Tuning a nanobody against a DUF2493 protein

The surface this nanobody covers is a stretch of helix, the strands beside it and a few loop residues, including the end of the chain. It belongs to a DUF2493 domain-containing protein from a Nitrospiraceae bacterium. All structures and binding effects here are computed, not measured.

Target: MMWYLVSGSRDFPDESLVRETIRRVVQSTDTLLHGGARGVDTWCAEEAKQCGATVLHRPARWETYGRSAGMQRNTDMLKEVVEQADPYHVFLFWDGQSRGTAHMLLMVRKRKLPHTLILPE

Starting nanobody: QVKLEESGGGLVQAGGSLRLSCAASERLSGSANMAWFRQAPGAEREFVAVIYSVNGRTYYADSVKGRFTISRDNAKVTVYLQMNNLKREDTAVYFCAVQLLFRRPERPEYYDYWGQGTQVTVSS

The predicted pose of the binder on its target:
């Protein structure tokens, strides 16, 4: 039983790479945690659901945090997986430009958390 | 520099079995994946199987699914390929490969380190 936190660029150019990765890695006994953004988050959630895995959605609270809602959501998700899951892994699908995914990458690398960075091929 | 050493190849009759081993010279990172490829005379290298470092899940080419099993030891230093019910079309040089960045497993160009290969010959 594994928890996967996924984060990725909304405009990540390779949908099939994202879906294939999730389909090949995620099992029905696993949990996938995502922020609900379009693109990577949505594709991962759809594939994990088709694998029969538990899918947890943590939307940004724009009303509460305004412009910082995305970063706060990312911080909260990372805290949740670190505190509640054993084992866990972070998948980052990054186009090399998006700031939200870059923020998540910085956090996981600073804390040396288990992760995989996936760039467009 | 990671060095990969394959062993276990040889001559076998159709219907038989072989077990290939590949040892890495050092421990691989937690995101590295290990795979087997094969190359028949006059053909391109073809994907056989991959084992994902993150959780040990496996993925197979359709031509070997149900007959071949990839596995690795707990230290993630050695990967194996158990080949059962071998056929003439399985005759090839088999290569162990390591992918440092997580990418599609089927593309040889996405692998950073390669072994020298071990010959498997299936006689009819």
């Amino acid at each position: 039983m594994m928890w996967y936190l996924v984060s990725g660029s909304r405009d990540f150019p390779d949908e099939s790479l994202v879906r294939e990765t999730i389909r090949r890695v995620v099992q029905s006994t696993d949990t996938l945690l995502h922020g609900g953004a379009r693109g990577v988050d949505t594709w991962c959630a759809e594939e994990a659901k088709q694998c029969g895995a538990t899918v947890l959605h943590r939307p940004a609270r724009w009303e509460t945090y305004g412009r910082s809602a995305g970063m706060q959501r990312n911080t909260d998700m990372l805290k949740e997986v670190v505190e509640q899951a054993d084992p866990y892994h972070v998948f980052l699908f990054w186009d090399g430009q998006s700031r939200g995914t870059a923020h998540m990458l910085l956090m996981v690398r600073k804390r040396k958390l288990p992760h995989t960075l996936i760039l467009p091929e | 520099q990671v060095k990969l050493e394959e062993s276990g190849g040889g001559l076998v009759q159709a219907g038989g079995s072989l077990r290939l081993s590949c040892a890495a010279s050092e421990r691989l990172s937690g995101s590295a994946n290990m795979a087997w490829f094969r190359q028949a005379p006059g053909a391109e290298r073809e994907f056989v199987a991959v084992i994902y470092s993150v959780n040990g899940r496996t993925y197979y080419a359709d031509s070997v699914k149900g007959r071949f099993t990839i596995s690795r030891d707990n230290a993630k230093v050695t990967v194996y390929l158990q080949m059962n019910n071998l056929k003439r079309e399985d005759t090839a040089v088999y290569f162990c490969a390591v992918q440092l960045l997580f990418r599609r497993p089927e593309r040889p160009e996405y692998y950073d380190y390669w072994g020298q290969g071990t010959q498997v010959t299936v006689s009819s």

Numbering is sequential along each chain rather than by an antibody scheme. Every mutation is in the nanobody, and each mutant is built from and compared with the incumbent, the best design so far.

In CDR3, F102 lies against the target's T21, V25, F91, T116 and I118. Does F to S at position 102 gain or lose affinity?

Result: It loses a great deal of predicted affinity. No reliable binding pose emerges, probably because a small polar serine cannot cover this largely hydrophobic patch.

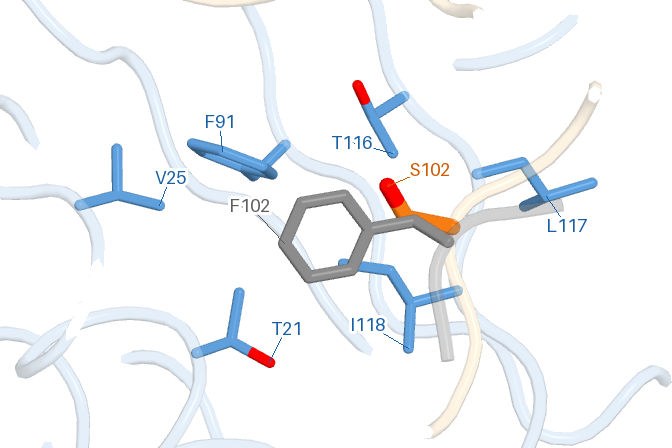
F to S at position 102 near target T21, V25 and F91, with the old side chain gray, the new one orange and target residues blue. Each close-up shows one of several predicted models, with close polar atoms joined by dashes; some don't hold up in repeat predictions, and the text doesn't count them.

In CDR2, R57 hydrogen-bonds to the backbone of target V25 and V26 and rests against V25 and Q27. Is binding up, down or flat after R to E at position 57?

Result: Far down, by prediction. The complex has no dependable pose. A negative charge may be unwelcome beside the target's backbone carbonyls.

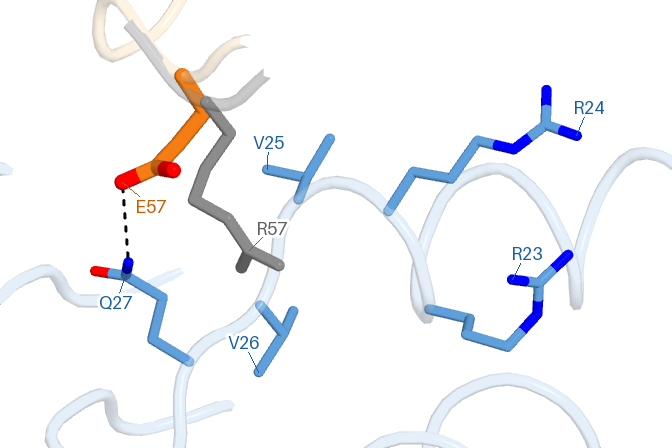
R to E at position 57, beside target R23 through Q27.

The incumbent still has F102 on the target patch around V25 and F91. Does F to G at position 102 improve or worsen binding?

Result: It worsens predicted binding. The placement becomes uncertain, and glycine presumably leaves the patch bare.

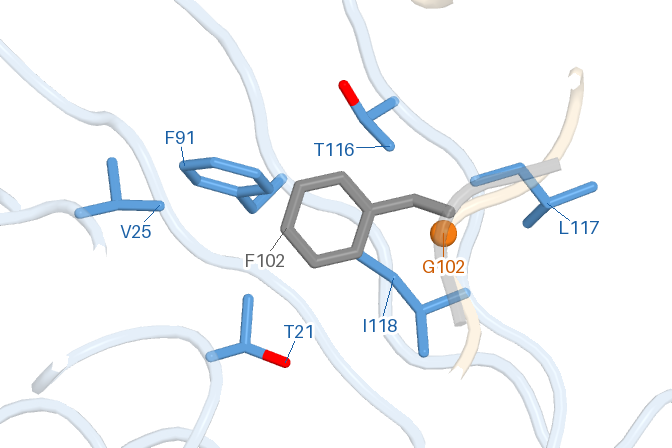
F to G at position 102, with target T21, V25, F91 and I118.

R104 in CDR3 forms salt bridges with target D14, E20 and E121, hydrogen-bonds to S16 and leans on L17. Is R to S at position 104 an improvement?

Result: No, a predicted step backward. No convincing pose is found. Serine is probably too short to reach across this site.

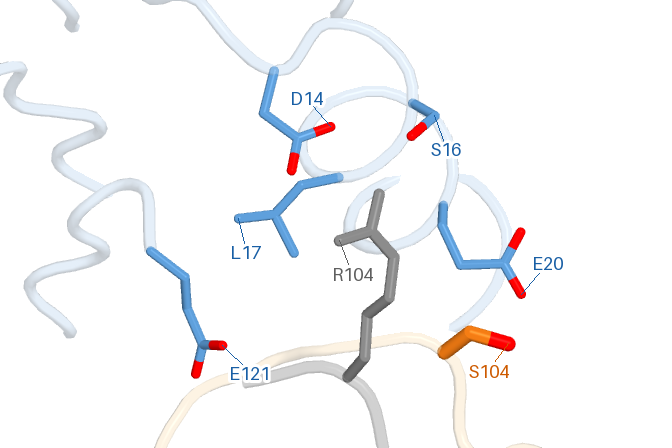
R to S at position 104, with target D14, L17, E20 and E121.

V54 in CDR2 sits against target H89. Would V to S at position 54 give a better binder?

Result: No, a large predicted setback. The nanobody lacks a trustworthy pose, which suggests that this small nonpolar contact matters.

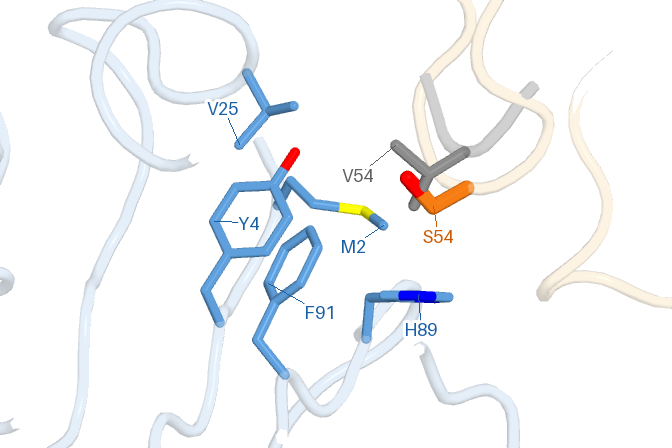
V to S at position 54, near target V25, H89 and F91.

S31 in CDR1 only grazes target H115 and T116. What is the effect of S to N at position 31?

Result: Neutral, as modelled. Asparagine grazes the same residues, as might be expected at the rim of an interface. Nanobody R103 newly touches target E121, to no clear benefit. The starting design remains the incumbent.

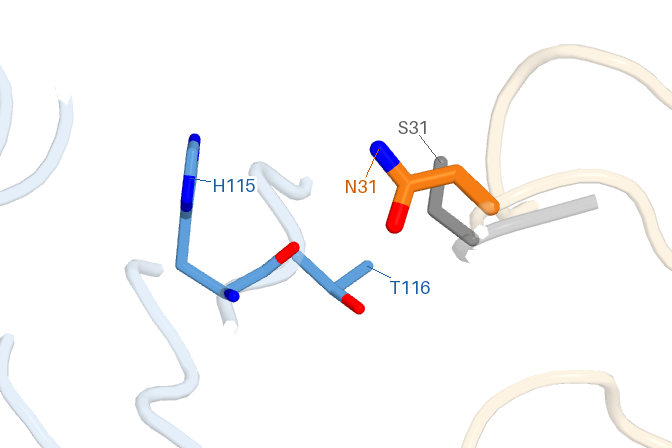
S to N at position 31, beside target H115 and T116.

P105 in CDR3 rests on target R24. Does P to S at position 105 gain or lose affinity?

Result: It gains predicted affinity and becomes the incumbent. Serine only brushes target E20 and R24, but other contacts shift. Nanobody Y52 gains a hydrogen bond to R24, R57 gains one to its backbone, and V54 meets target V25. Meanwhile Y59 loses its bond to R24, and F102 leaves target F91. Removing the rigid proline may let the loops settle more comfortably.

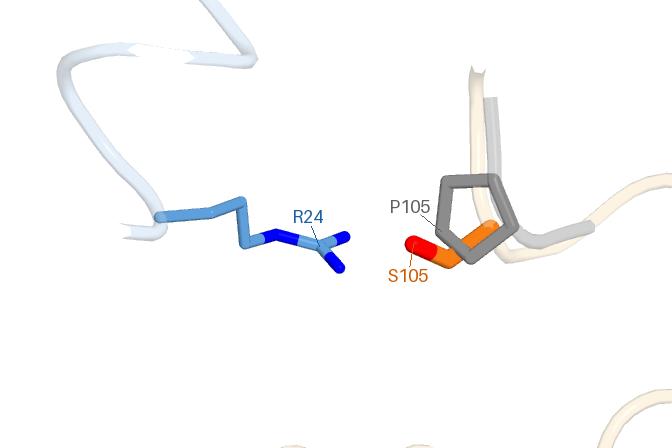
P to S at position 105, next to target R24.

Y52 in CDR2 now both lies against target R24 and hydrogen-bonds to it. Is binding up, down or flat after Y to W at position 52?

Result: Sharply down in the prediction. No credible pose remains. Tryptophan is bulkier and lacks the hydroxyl, so it may not fit beside R24.

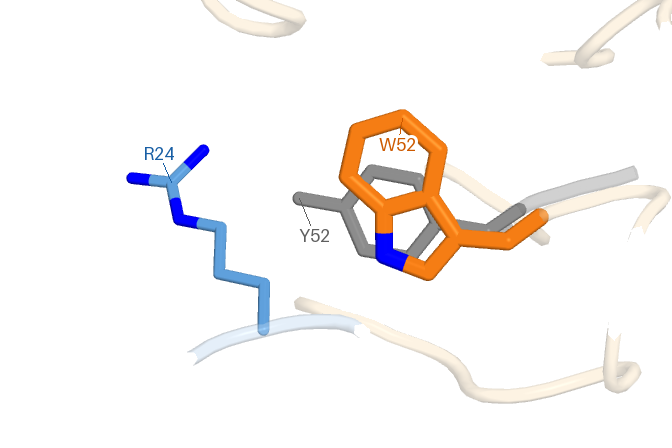
Y to W at position 52, next to target R24.

R104 still pairs with target D14, E20 and E121 and contacts S16 and L17. Does R to Y at position 104 improve or worsen binding?

Result: It improves predicted binding, and the mutant takes over as incumbent. Tyrosine lies across D14, S16, L17 and E20, hydrogen-bonding to D14 and the L17 backbone. The salt bridges go, as does the contact of nanobody R103 with E121. Taken with the serine mutant, this suggests that reach and polar contacts matter more here than charge.

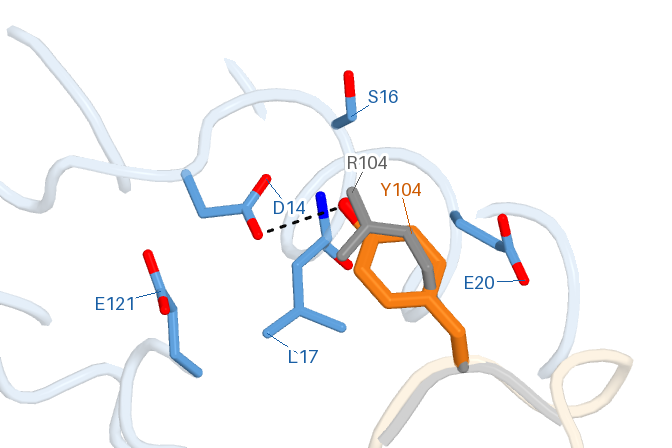
R to Y at position 104, with target D14, S16, L17 and E20.

R57 now hydrogen-bonds to the backbone of target R23, R24 and V26 and lies along R24, V25 and Q27. Is R to Q at position 57 an improvement?

Result: No, it is predicted to be on par, so R57 stays. Glutamine gives up the backbone bonds, instead touching and hydrogen-bonding to Q27. Since it resembles glutamate in shape, the earlier loss probably came from negative charge.

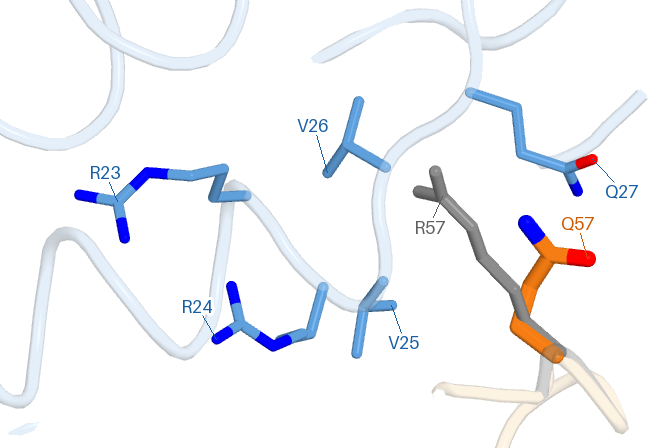
R to Q at position 57, beside target R24, V25 and Q27.

F102 currently covers target T21, V25, T116 and I118. Would F to W at position 102 give a better binder?

Result: Yes, a predicted improvement, and it is carried forward. Tryptophan keeps those contacts, reaches F91 and hydrogen-bonds to T21, while nanobody S105 gains a hydrogen bond to target R24. The larger ring seems to fill the patch better, with an NH suited to its polar edge.

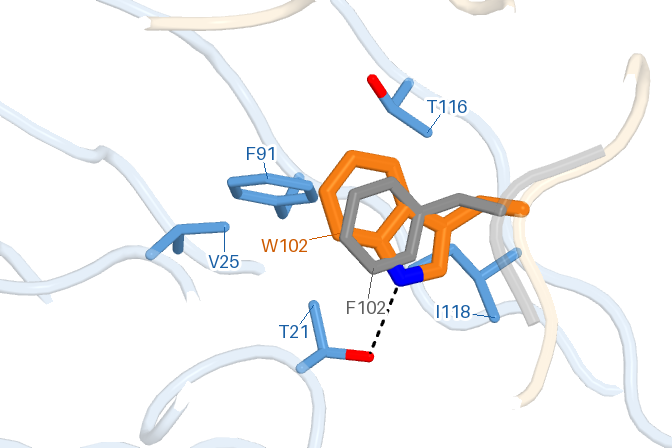
F to W at position 102, with target T21, V25, F91, T116 and I118.

E106 in CDR3 forms a salt bridge with target R24. What is the effect of E to A at position 106?

Result: Negative, by prediction. Alanine makes no lasting contact. Nanobody Y52 gains contact with target V25 as V54 loses it, and R57 drops its bond to the R24 backbone. The likeliest cost is leaving R24 without its countercharge.

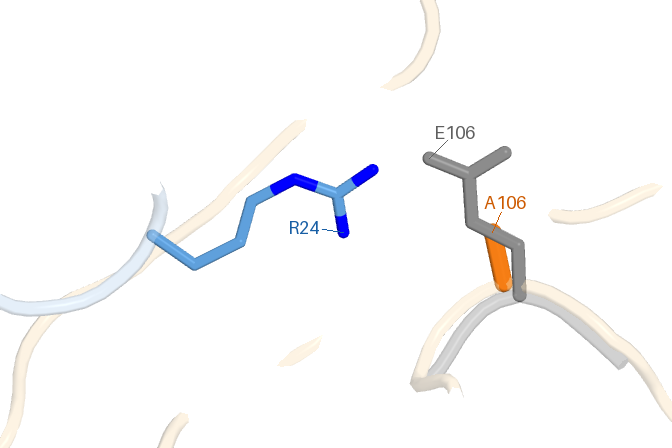
E to A at position 106, next to target R24.

Y52 retains its hydrogen bond and close contact with target R24. Does Y to R at position 52 gain or lose affinity?

Result: It loses heavily in predicted affinity. The pose is unreliable, and the new charge may repel R24. With tryptophan also faring badly, the site seems to favor tyrosine's particular shape and hydroxyl.

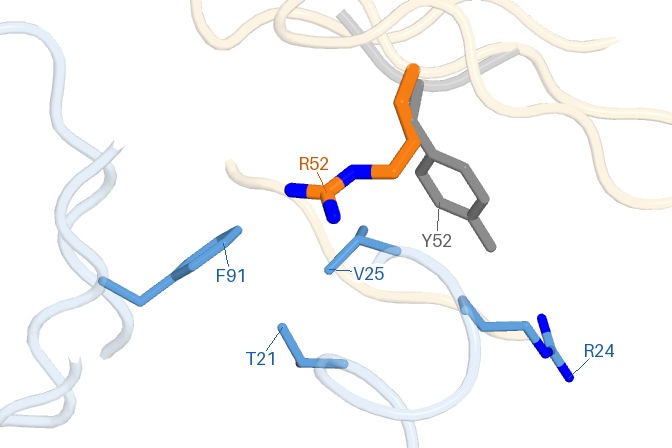
Y to R at position 52, laid onto the earlier design's pose, with target T21, R24, V25 and F91.

V54 now nestles against target V25, H89 and F91. Is binding up, down or flat after V to G at position 54?

Result: Far down, as computed. Glycine hardly reaches H89. Nanobody Y52, N55 and R57 each lose a hydrogen bond, and new contacts, including a salt bridge from R57 to target D30, do not compensate. As with serine, CDR2 appears to lose a hydrophobic anchor.

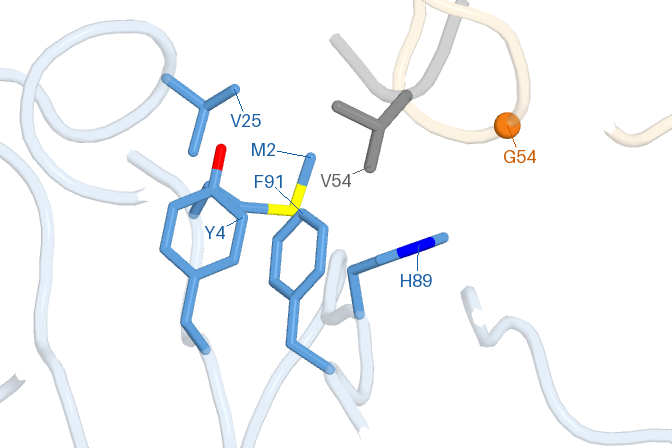
V to G at position 54, near target V25, H89 and F91.

S53 in CDR2 has no consistent contact with the target. Does S to L at position 53 improve or worsen binding?

Result: It improves predicted binding, making a new incumbent. Leucine has no consistent contact either. Nanobody S31 settles on target T116 and R57 bonds to the R23 backbone, while V54 leaves F91. These contacts do not clearly explain the gain, though leucine may help shape the loop.

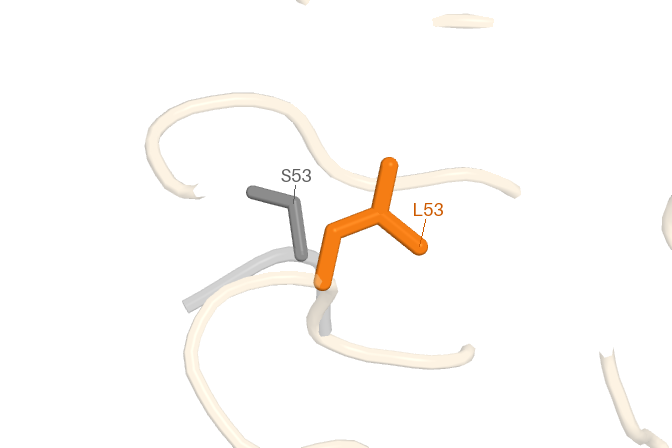
S to L at position 53, with no target residue close enough to be drawn.

W102 spans target T21, V25, F91, T116 and I118 and hydrogen-bonds to T21. Is W to T at position 102 an improvement?

Result: No, a large predicted step backward. Threonine only skims target L17, T21, T116 and I118, and CDR2 contacts shift, with Y52 losing its hydrogen bond to target R24. Like serine and glycine, threonine is probably too small for the patch.

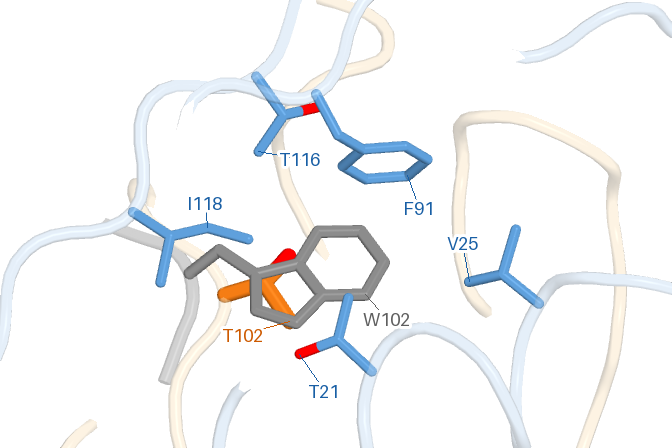
W to T at position 102, with target T21, V25, F91, T116 and I118.

R57 again bonds to the backbone of target R23, R24 and V26 and lies along R24, V25 and Q27. Would R to A at position 57 give a better binder?

Result: No, a lateral change in predicted binding, so the incumbent stands. Alanine scarcely meets R24 and Q27, while nanobody S31 gains hydrogen bonds to target T116 and the H115 backbone. With glutamine also tolerated, the arginine's contacts look dispensable.

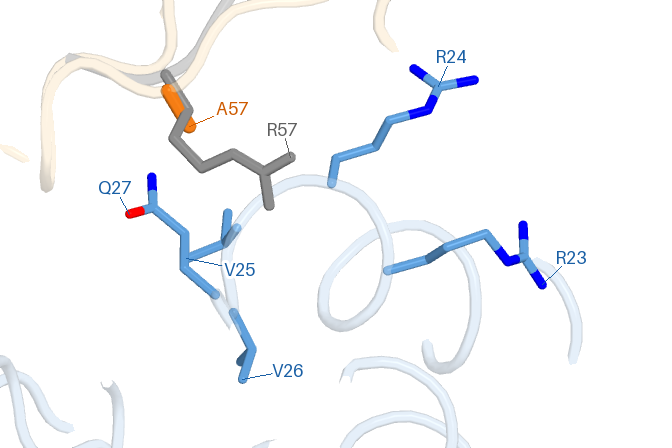
R to A at position 57, beside target R23 through Q27.

The best design overall carries P to S at position 105, R to Y at position 104, F to W at position 102 and S to L at position 53. It is predicted to bind far better than the start, with a confidently modelled interface.

Final nanobody: QVKLEESGGGLVQAGGSLRLSCAASERLSGSANMAWFRQAPGAEREFVAVIYLVNGRTYYADSVKGRFTISRDNAKVTVYLQMNNLKREDTAVYFCAVQLLWRYSERPEYYDYWGQGTQVTVSS

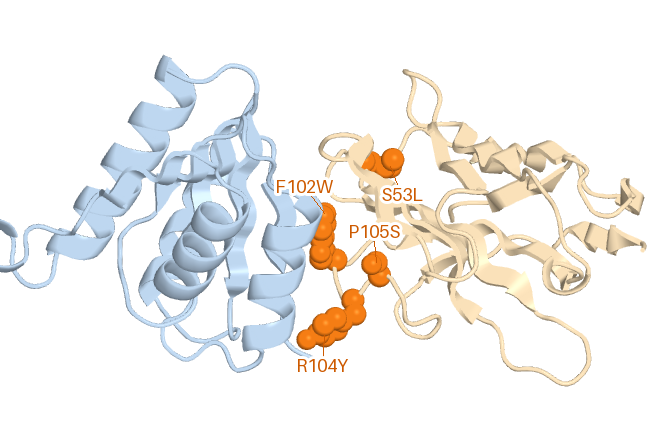
The final complex, with the target pale blue, the nanobody pale orange and side chains that differ from the start as orange spheres.

For this target, the predictions favor a large aromatic at nanobody position 102, tryptophan above phenylalanine, over the patch around target T21, V25, F91 and I118. They favor valine at 54 against target V25 and H89, and tyrosine at 104 along the stretch from target D14 to E20. Target R24 is best met by tyrosine at 52 and a negative charge at 106. Serine is preferred to proline at 105, and leucine to serine at 53, perhaps through loop shape. Nanobody N55, Y59 and Y110 also touch the target but are untested.

Position 31 accepts serine or asparagine, and 57 accepts arginine, glutamine or alanine. The predictions argue against small residues at 102 and 104, serine or glycine at 54, tryptophan or arginine at 52, alanine at 106 and a negative charge at 57.